# Reshaping a minibinder against cysteine dioxygenase

The binder covers a patch of strands and neighbouring loops on cysteine dioxygenase, where acidic and basic side chains lie among nonpolar and aromatic ones. It is a 90-residue minibinder that meets this surface with three helices and a C-terminal tail. All structures and binding effects here are computed rather than measured, and may be mistaken.

Target sequence: MSNNVERATAVAAAMADIRAIDADGINRDAVELIRRRLLQLAEHSDLFPWTDFPSDESRDGSTMYLLSQDQDHRFALYVQSVKDVTEAPPHDHLTWACIVGLEGEEINRRYDNVAGDGPPRVAEEFAVRPGRGIAFLPDDVHSIHVTGGALNFHCYGHDLLDLPARNYWDEHQQEWRTMKVQFPIIDARS

Starting binder: NEAVEEFKERVRRIRRNVREALKEVNKENGGDDGVSEEGQSYLDWFQEKTDEMFADVDAIEDPEELEEAMKEHLATAKAYLMVPDEGASQ

Predicted complex (target, then binder):
């Protein structure tokens, strides 16, 4: 409660640094610098306690909280709060993305062979948890798997609600498709 | 078993959320308030997949195996909340 102003200040400083990195051009080195900056923000664990980001039972315990969003829909920071389980199929973001651990553990998998007409193939597995994070270029494909709860930063070069479509693997039809349905997001900027 | 009943109730809520997502896609594509034929195919497939999950957990007797199966099934069911945009190309 007394941390709301301090949290907003820390978030604003991190996002200013991230905007500056993005302005110099996006490549693998740039998204790694962004990841490191978000890890520094995550070191302020007293500013992002799980109790400030409760899981919403109407969303089966998986909730996204908005911490920062530019007026032009560039540069958004979220906290994803997962009570126990969640999964996202292989998908891209059509912008750079970065996920950094605050509490718990989220298994990320990177995929290759996604440009063809075949099923995705796991190329790497990475555990996101406190002190660890993963970054993606716009065309990178990943999946998310949580079975023990997690609290993570999610940062994007463009906010999720303004992205018209993203590519994902559809298990029903066994093909790459686009999706437009997005999860509700709770505004937590104050 | 209370844990199994809670699991099934959570999956049933996810079924409702999938149906609502498919209704919204249909409406955005100029359809009526229901689920399109393609959306119904996805929903029937999802119903069959989650019925298989119920049968699987009903057959497991080892408590540790049961808990792991329920967690994995629930995660899988939540992945299917990402429904296709019927107007999109591959």
């Amino acid at each position: 409660m007394s941390n709301n102003v301090e949290r907003a200040t820390a978030v604003a400083a991190a996002m200013a640094d991230i905007r500056a990195i993005d302005a110099d051009g996006i490549n693998r080195d740039a998204v790694e610098l962004i990841r490191r900056r978000l890890l520094q923000l995550a070191e302020h664990s007293d500013l992002f306690p799980w109790t400030d980001f409760p899981s919403d039972e109407s969303r089966d315990g998986s909730t996204m909280y908005l911490l920062s969003q530019d007026q032009d829909h560039r540069f958004a920071l979220y906290v994803q709060s997962v009570k126990d389980v969640t999964e996202a199929p292989p998908h891209d973001h059509l912008t750079w993305a970065c996920i950094v651990g605050l509490e718990g553990e989220e298994i990320n998998r990177r995929y290759d062979n996604v440009a063809g007409d075949g099923p995705p193939r796991v190329a790497e597995e990475f555990a996101v948890r406190p002190g660890r994070g993963i970054a993606f270029l716009p065309d990178d494909v990943h999946s998310i798997h949580v079975t023990g709860g997690a609290l993570n930063f999610h940062c994007y070069g463009h906010d999720l609600l303004d992205l018209p479509a993203r590519n994902y693997w559809d298990e029903h039809q066994q093909e790459w498709r686009t999706m437009k349905v997005q999860f509700p997001i709770i505004d937590a900027r104050s | 078993n209370e844990a199994v009943e809670e699991f099934k109730e959570r999956v049933r809520r996810i079924r409702r959320n999938v149906r609502e997502a498919l209704k919204e896609v249909n409406k955005e594509n100029g359809g009526d308030d229901g689920v399109s034929e393609e959306g119904q195919s996805y929903l029937d497939w999802f119903q069959e997949k989650t019925d298989e999950m119920f049968a699987d957990v009903d057959a497991i007797e080892d408590p540790e195996e049961l808990e792991e199966a329920m967690k994995e099934h629930l995660a899988t069911a939540k992945a299917y909340l990402m429904v296709p945009d019927e107007g999109a190309s591959q």

Initially, helix 1 forms salt bridges with target D60 and D84, helix 2 meets target E171, H172 and R177, and helix 3 lies along target V85 to E87. The tail reaches target A88, P89 and R177 to K180. Each design is made from the parent sequence, meaning the best one so far, and replacement positions always refer to the binder.

## Design 1

With A to V at position 79 and S to A at position 89, the design is predicted to fall far short of the parent sequence. Binder A79 rests against target E87 and binder S89 grazes target T178, but neither new residue keeps a stable contact. Helix 2 also loses interactions with target H172 and R177. Branched valine may fit poorly at position 79, though the paired replacements leave the cause open.

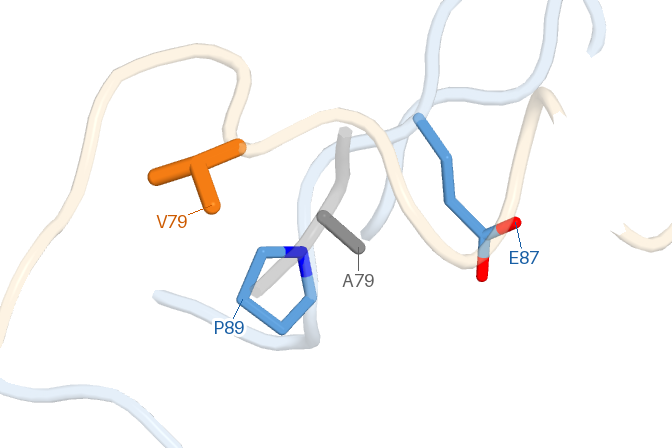
A to V at position 79, with the old side chain gray, the new one orange, and target E87 and P89 blue. The close-ups each come from a single predicted structure, whose polar contacts are dashed; the text follows the consensus of the predictions, so the two can differ.

## Design 2

V to M at position 83 gives far worse predicted binding than the parent sequence. Valine only brushes target Y168 and M179, and methionine adds equally faint contact with target T178 and K180. Elsewhere, hydrogen bonds to target H145 and H172 disappear. The local contacts do not explain so large a drop.

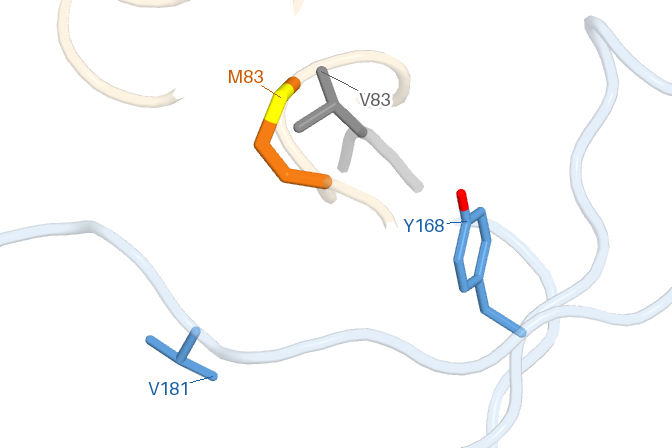
V to M at position 83, beside target Y168 and V181.

## Design 3

For the variant with K to I at position 78, computed affinity improves. The lysine, on helix 3, forms a salt bridge with target D60, hydrogen-bonds to the backbone of target D60 and V85, and lies against target V85 and T86. Isoleucine gives up the polar bonds and nestles against target D60, G61, V85 and T86.

A compact nonpolar side chain may suit this spot because burying lysine costs both hydration and flexibility, which its bonds may not repay. Although binder E72 loses its hydrogen bond to target H145, this design becomes the parent sequence.

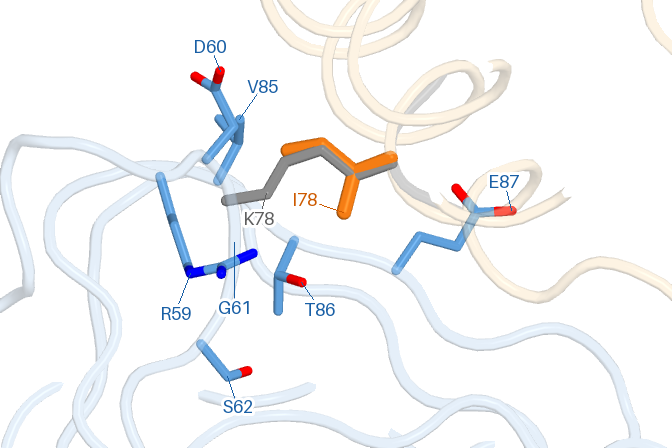
K to I at position 78, among target D60, G61, V85 and T86.

## Design 4

If Y to V at position 42 and A to W at position 79 are introduced, the target is expected to find the binder a much looser partner. Binder Y42 leans on target H172, and binder A79 on target E87. The variant cannot be placed reliably, so its contacts are unknown. Lost aromatic packing or crowding by tryptophan could each contribute.

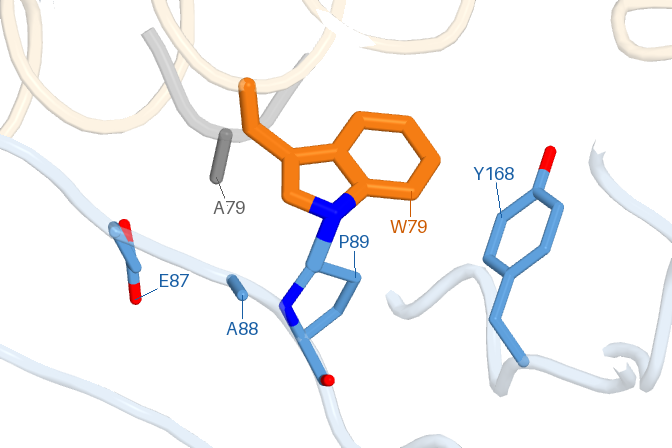
A to W at position 79, with target E87, A88, P89 and Y168.

## Design 5

With I to K at position 14, predicted binding weakens. Both side chains touch target D60 from helix 1, but lysine gains no salt bridge there. It may sacrifice nonpolar packing with nothing in return, so isoleucine stays.

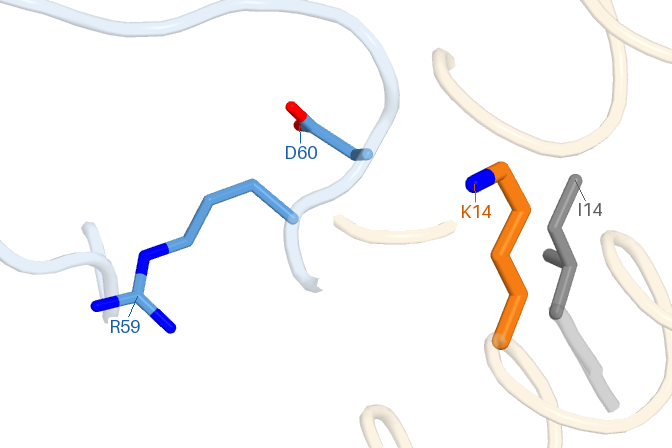
I to K at position 14, near target R59 and D60.

## Design 6

Combining I to V at position 14 with T to S at position 76 is predicted to match the parent sequence. Valine still meets target D60, and serine skims target E87 as threonine does. Binder A21 and A75 gain packing, while binder M82 loses a backbone hydrogen bond to target Y168. These changes may offset one another, and neither replacement is kept.

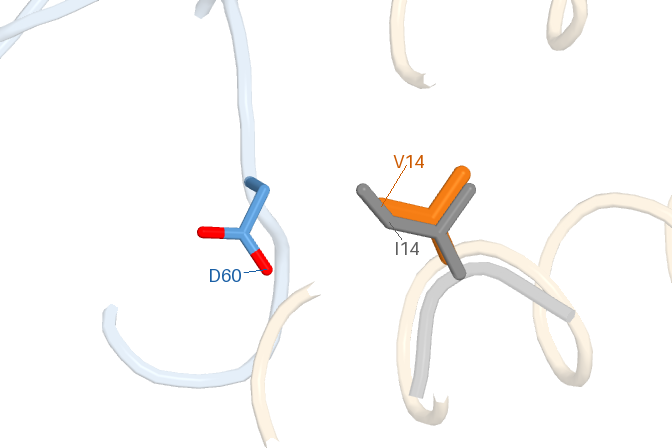
I to V at position 14, beside target D60.

## Design 7

S to D at position 41 and D to K at position 85 give modelled binding equivalent to the parent sequence. Binder residue 41 still hydrogen-bonds to target H172. Binder residue 85 moves its packing from target M179 to T178 and preserves its backbone hydrogen bond with the latter. A bond between backbones needs no particular side chain, which may explain the tolerance of a reversed charge. The parent sequence stands.

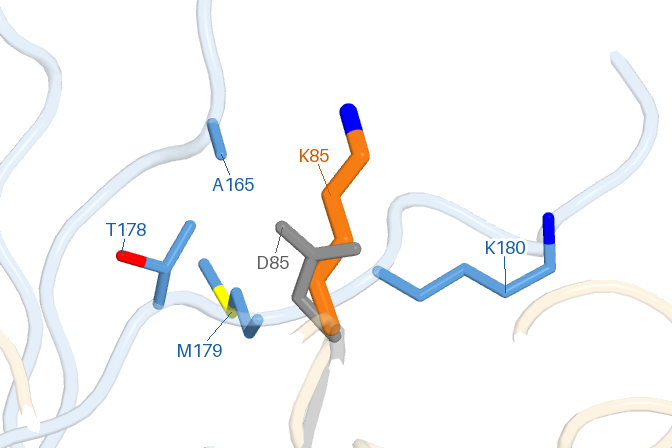
D to K at position 85, alongside target T178, M179 and K180.

## Design 8

For L to I at position 74 together with D to S at position 85, predicted affinity holds steady. Isoleucine covers target V85 as leucine does. Serine retains the backbone pairing with target T178 and adds hydrogen bonding to that residue. The new bonds may merely replace bonds to water, and the pair is not carried forward.

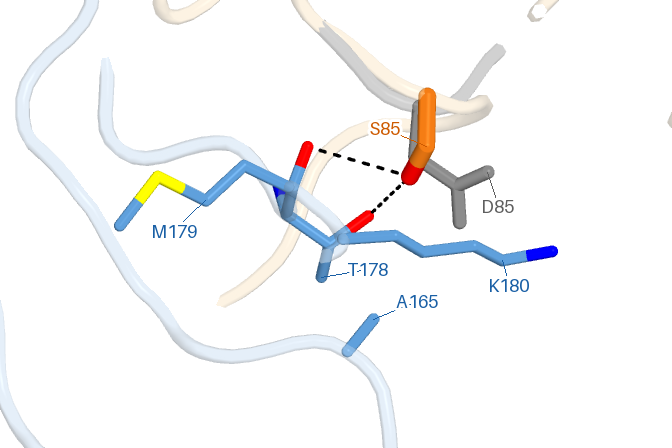
D to S at position 85, alongside target T178, M179 and K180.

## Design 9

Introducing P to L at position 84 and A to L at position 88 is expected to make the binder a far looser partner. Binder P84 sits against target Y168 and R177, and leucine there has no lasting contact. Binder L88 just reaches target R177, where alanine has no stable partner.

The binder shifts, and its M82 loses contact with target P89 and M179 and its hydrogen bond to target Y168. Rigid proline may hold the tail in position, although its effect is not isolated.

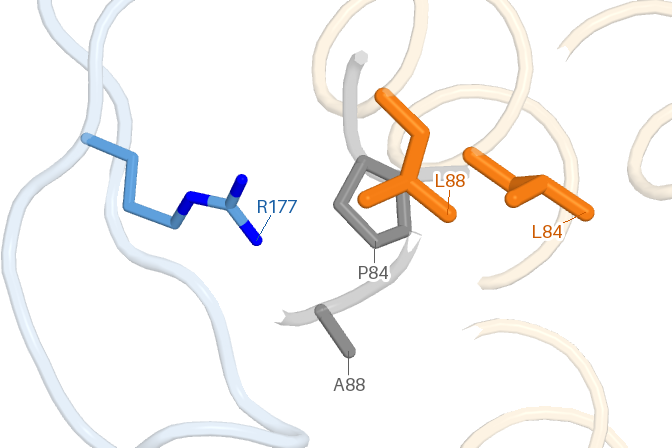
A to L at position 88 and P to L at position 84 near target R177, with the old binder overlaid on the new pose.

## Design 10

With E to S at position 24, computed binding stays about the same. Glutamate hardly reaches target Q182, whereas serine hydrogen-bonds to it. This bond at the margin of the interface seems to be worth little, and the replacement is set aside.

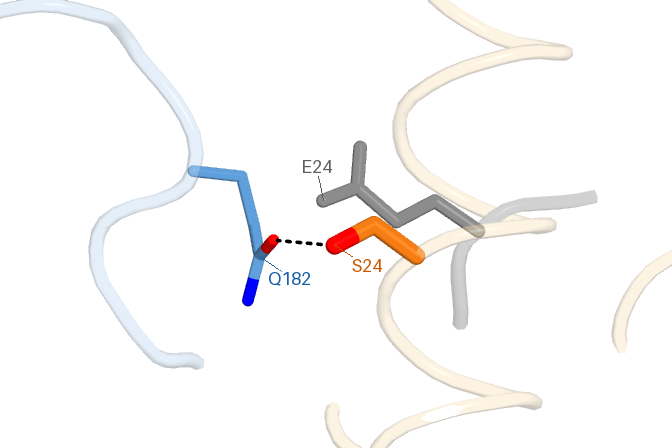
E to S at position 24, beside target Q182.

## Design 11

The design with S to K at position 41 is predicted to perform like the parent sequence. Serine's hydrogen bond to target H172 gives way to a glancing contact, which suggests that this bond is dispensable. Serine remains.

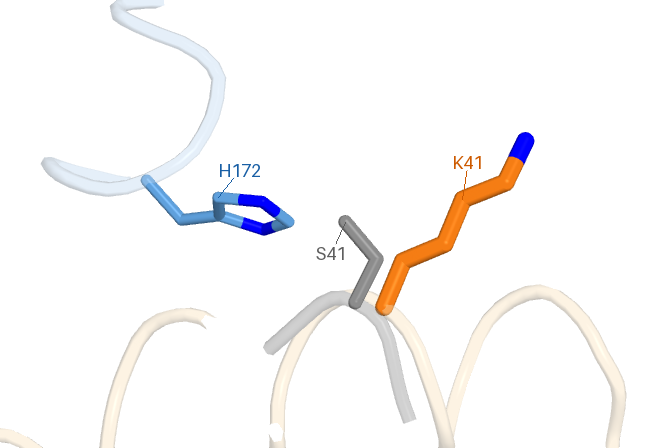
S to K at position 41, beside target H172.

## Design 12

L to I at position 81 plus A to K at position 88 comes out level with the parent sequence in predicted binding. Neither side chain at position 81 engages the target steadily, and lysine adds only light contact with target R177 and T178. Gains elsewhere, including a salt bridge from binder E28 to target K180, bring no evident benefit. Neither replacement is adopted.

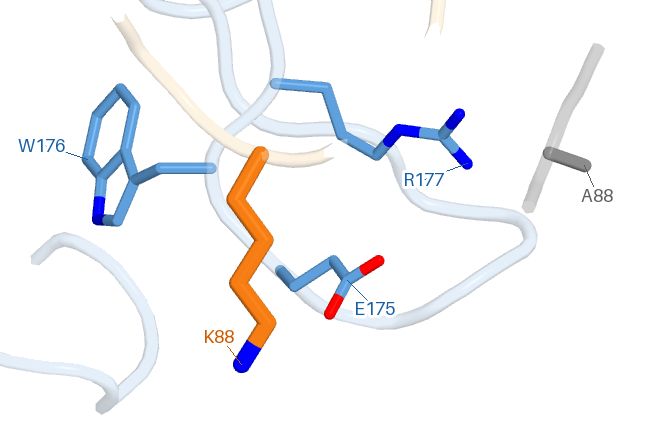
A to K at position 88 near target E175, W176 and R177, with the old binder overlaid on the new pose.

## Design 13

For A to I at position 79 with D to E at position 85, modelled affinity declines sharply. Isoleucine extends alanine's contact with target E87 to target P89. Glutamate hydrogen-bonds to target R177 and T178, but the backbone pairing with the latter is lost, as are helix 2 contacts with target E171 and H172.

Valine, tryptophan and isoleucine at position 79 all accompany large predicted losses. This suggests limited room there, though none is tested alone.

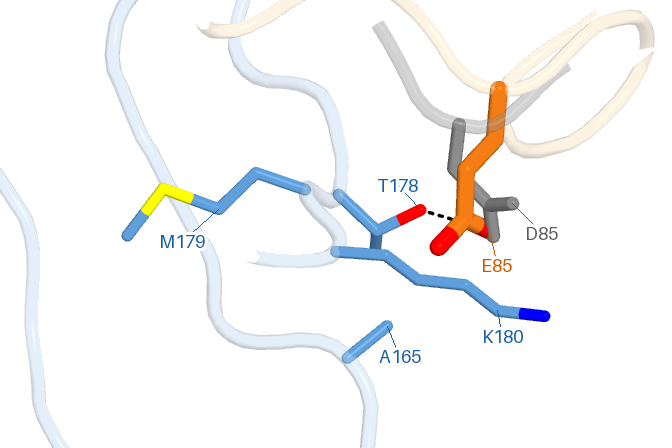
D to E at position 85, alongside target T178, M179 and K180.

## Design 14

If K to H at position 71 is introduced, the target is expected to find an essentially unchanged partner. Both side chains rest on target V85, so the ring apparently substitutes for lysine's hydrocarbon stem. The parent sequence is retained.

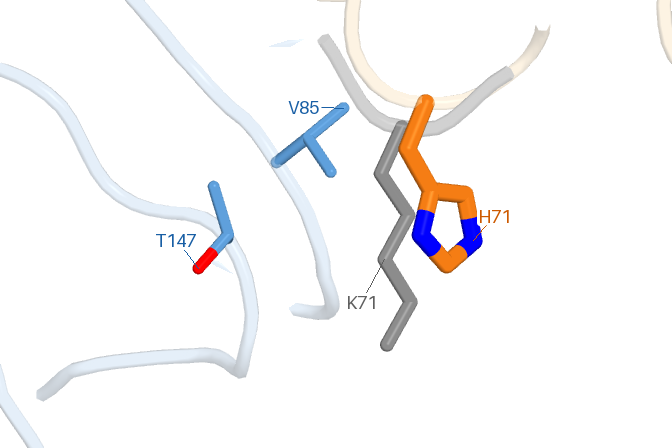
K to H at position 71, near target V85 and T147.

## Design 15

With A to S at position 79 and M to W at position 82, predicted binding improves. Serine stays small and keeps alanine's contact with target E87. Tryptophan preserves methionine's packing against target A88, P89 and M179 and its backbone hydrogen bond to target Y168, while adding packing against target H91, R166 and Y168.

The broad indole ring plausibly fills this hollow more completely, although the two replacements cannot be credited separately. Binder E72 also regains its hydrogen bond to target H145. Both replacements are kept.

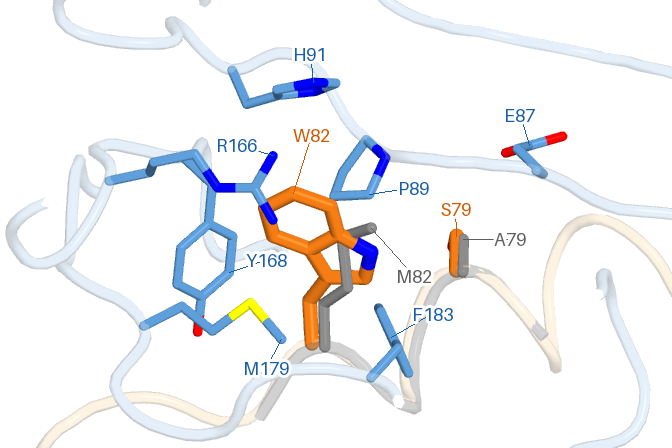
M to W at position 82 and A to S at position 79, among target E87, P89, H91, R166, Y168 and M179.

## What this target wants from a binder

Design 15 is the best overall, with far better predicted binding than the start. It carries K to I at position 78, A to S at position 79 and M to W at position 82.

Final binder: NEAVEEFKERVRRIRRNVREALKEVNKENGGDDGVSEEGQSYLDWFQEKTDEMFADVDAIEDPEELEEAMKEHLATAISYLWVPDEGASQ

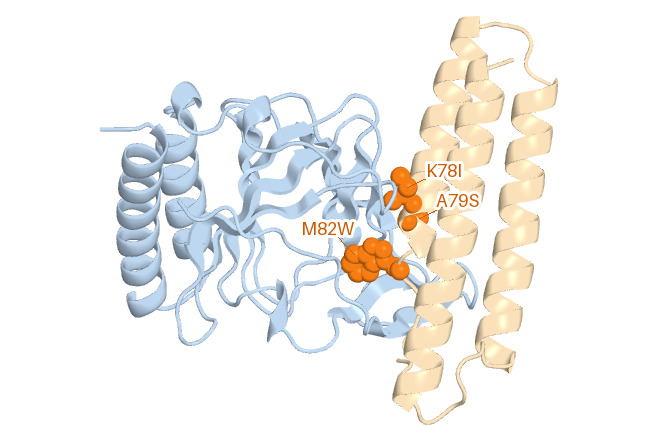
The final complex, with the target pale blue, the binder pale orange, and side chains that differ from the start as orange spheres.

The predictions favor an interface centred on the end of helix 3 and the start of the tail. That means a nonpolar side chain at binder position 78 against target V85 and T86, a small one at 79 beside target E87, and a large aromatic one at 82 near target P89 and Y168. They also support keeping binder P84 and the backbone pairing between binder position 85 and target T178.

Around this centre, binder Y42 and W45 cover target H172, while binder R10 and E38 form salt bridges with target D84 and R177, respectively. Binder positions 24, 41 and 71 tolerate the replacements tried. The predictions argue against bulky or branched residues at binder position 79, methionine at 83 and lysine at 14, and they give little reward for extra polar bonds at the edge of the interface.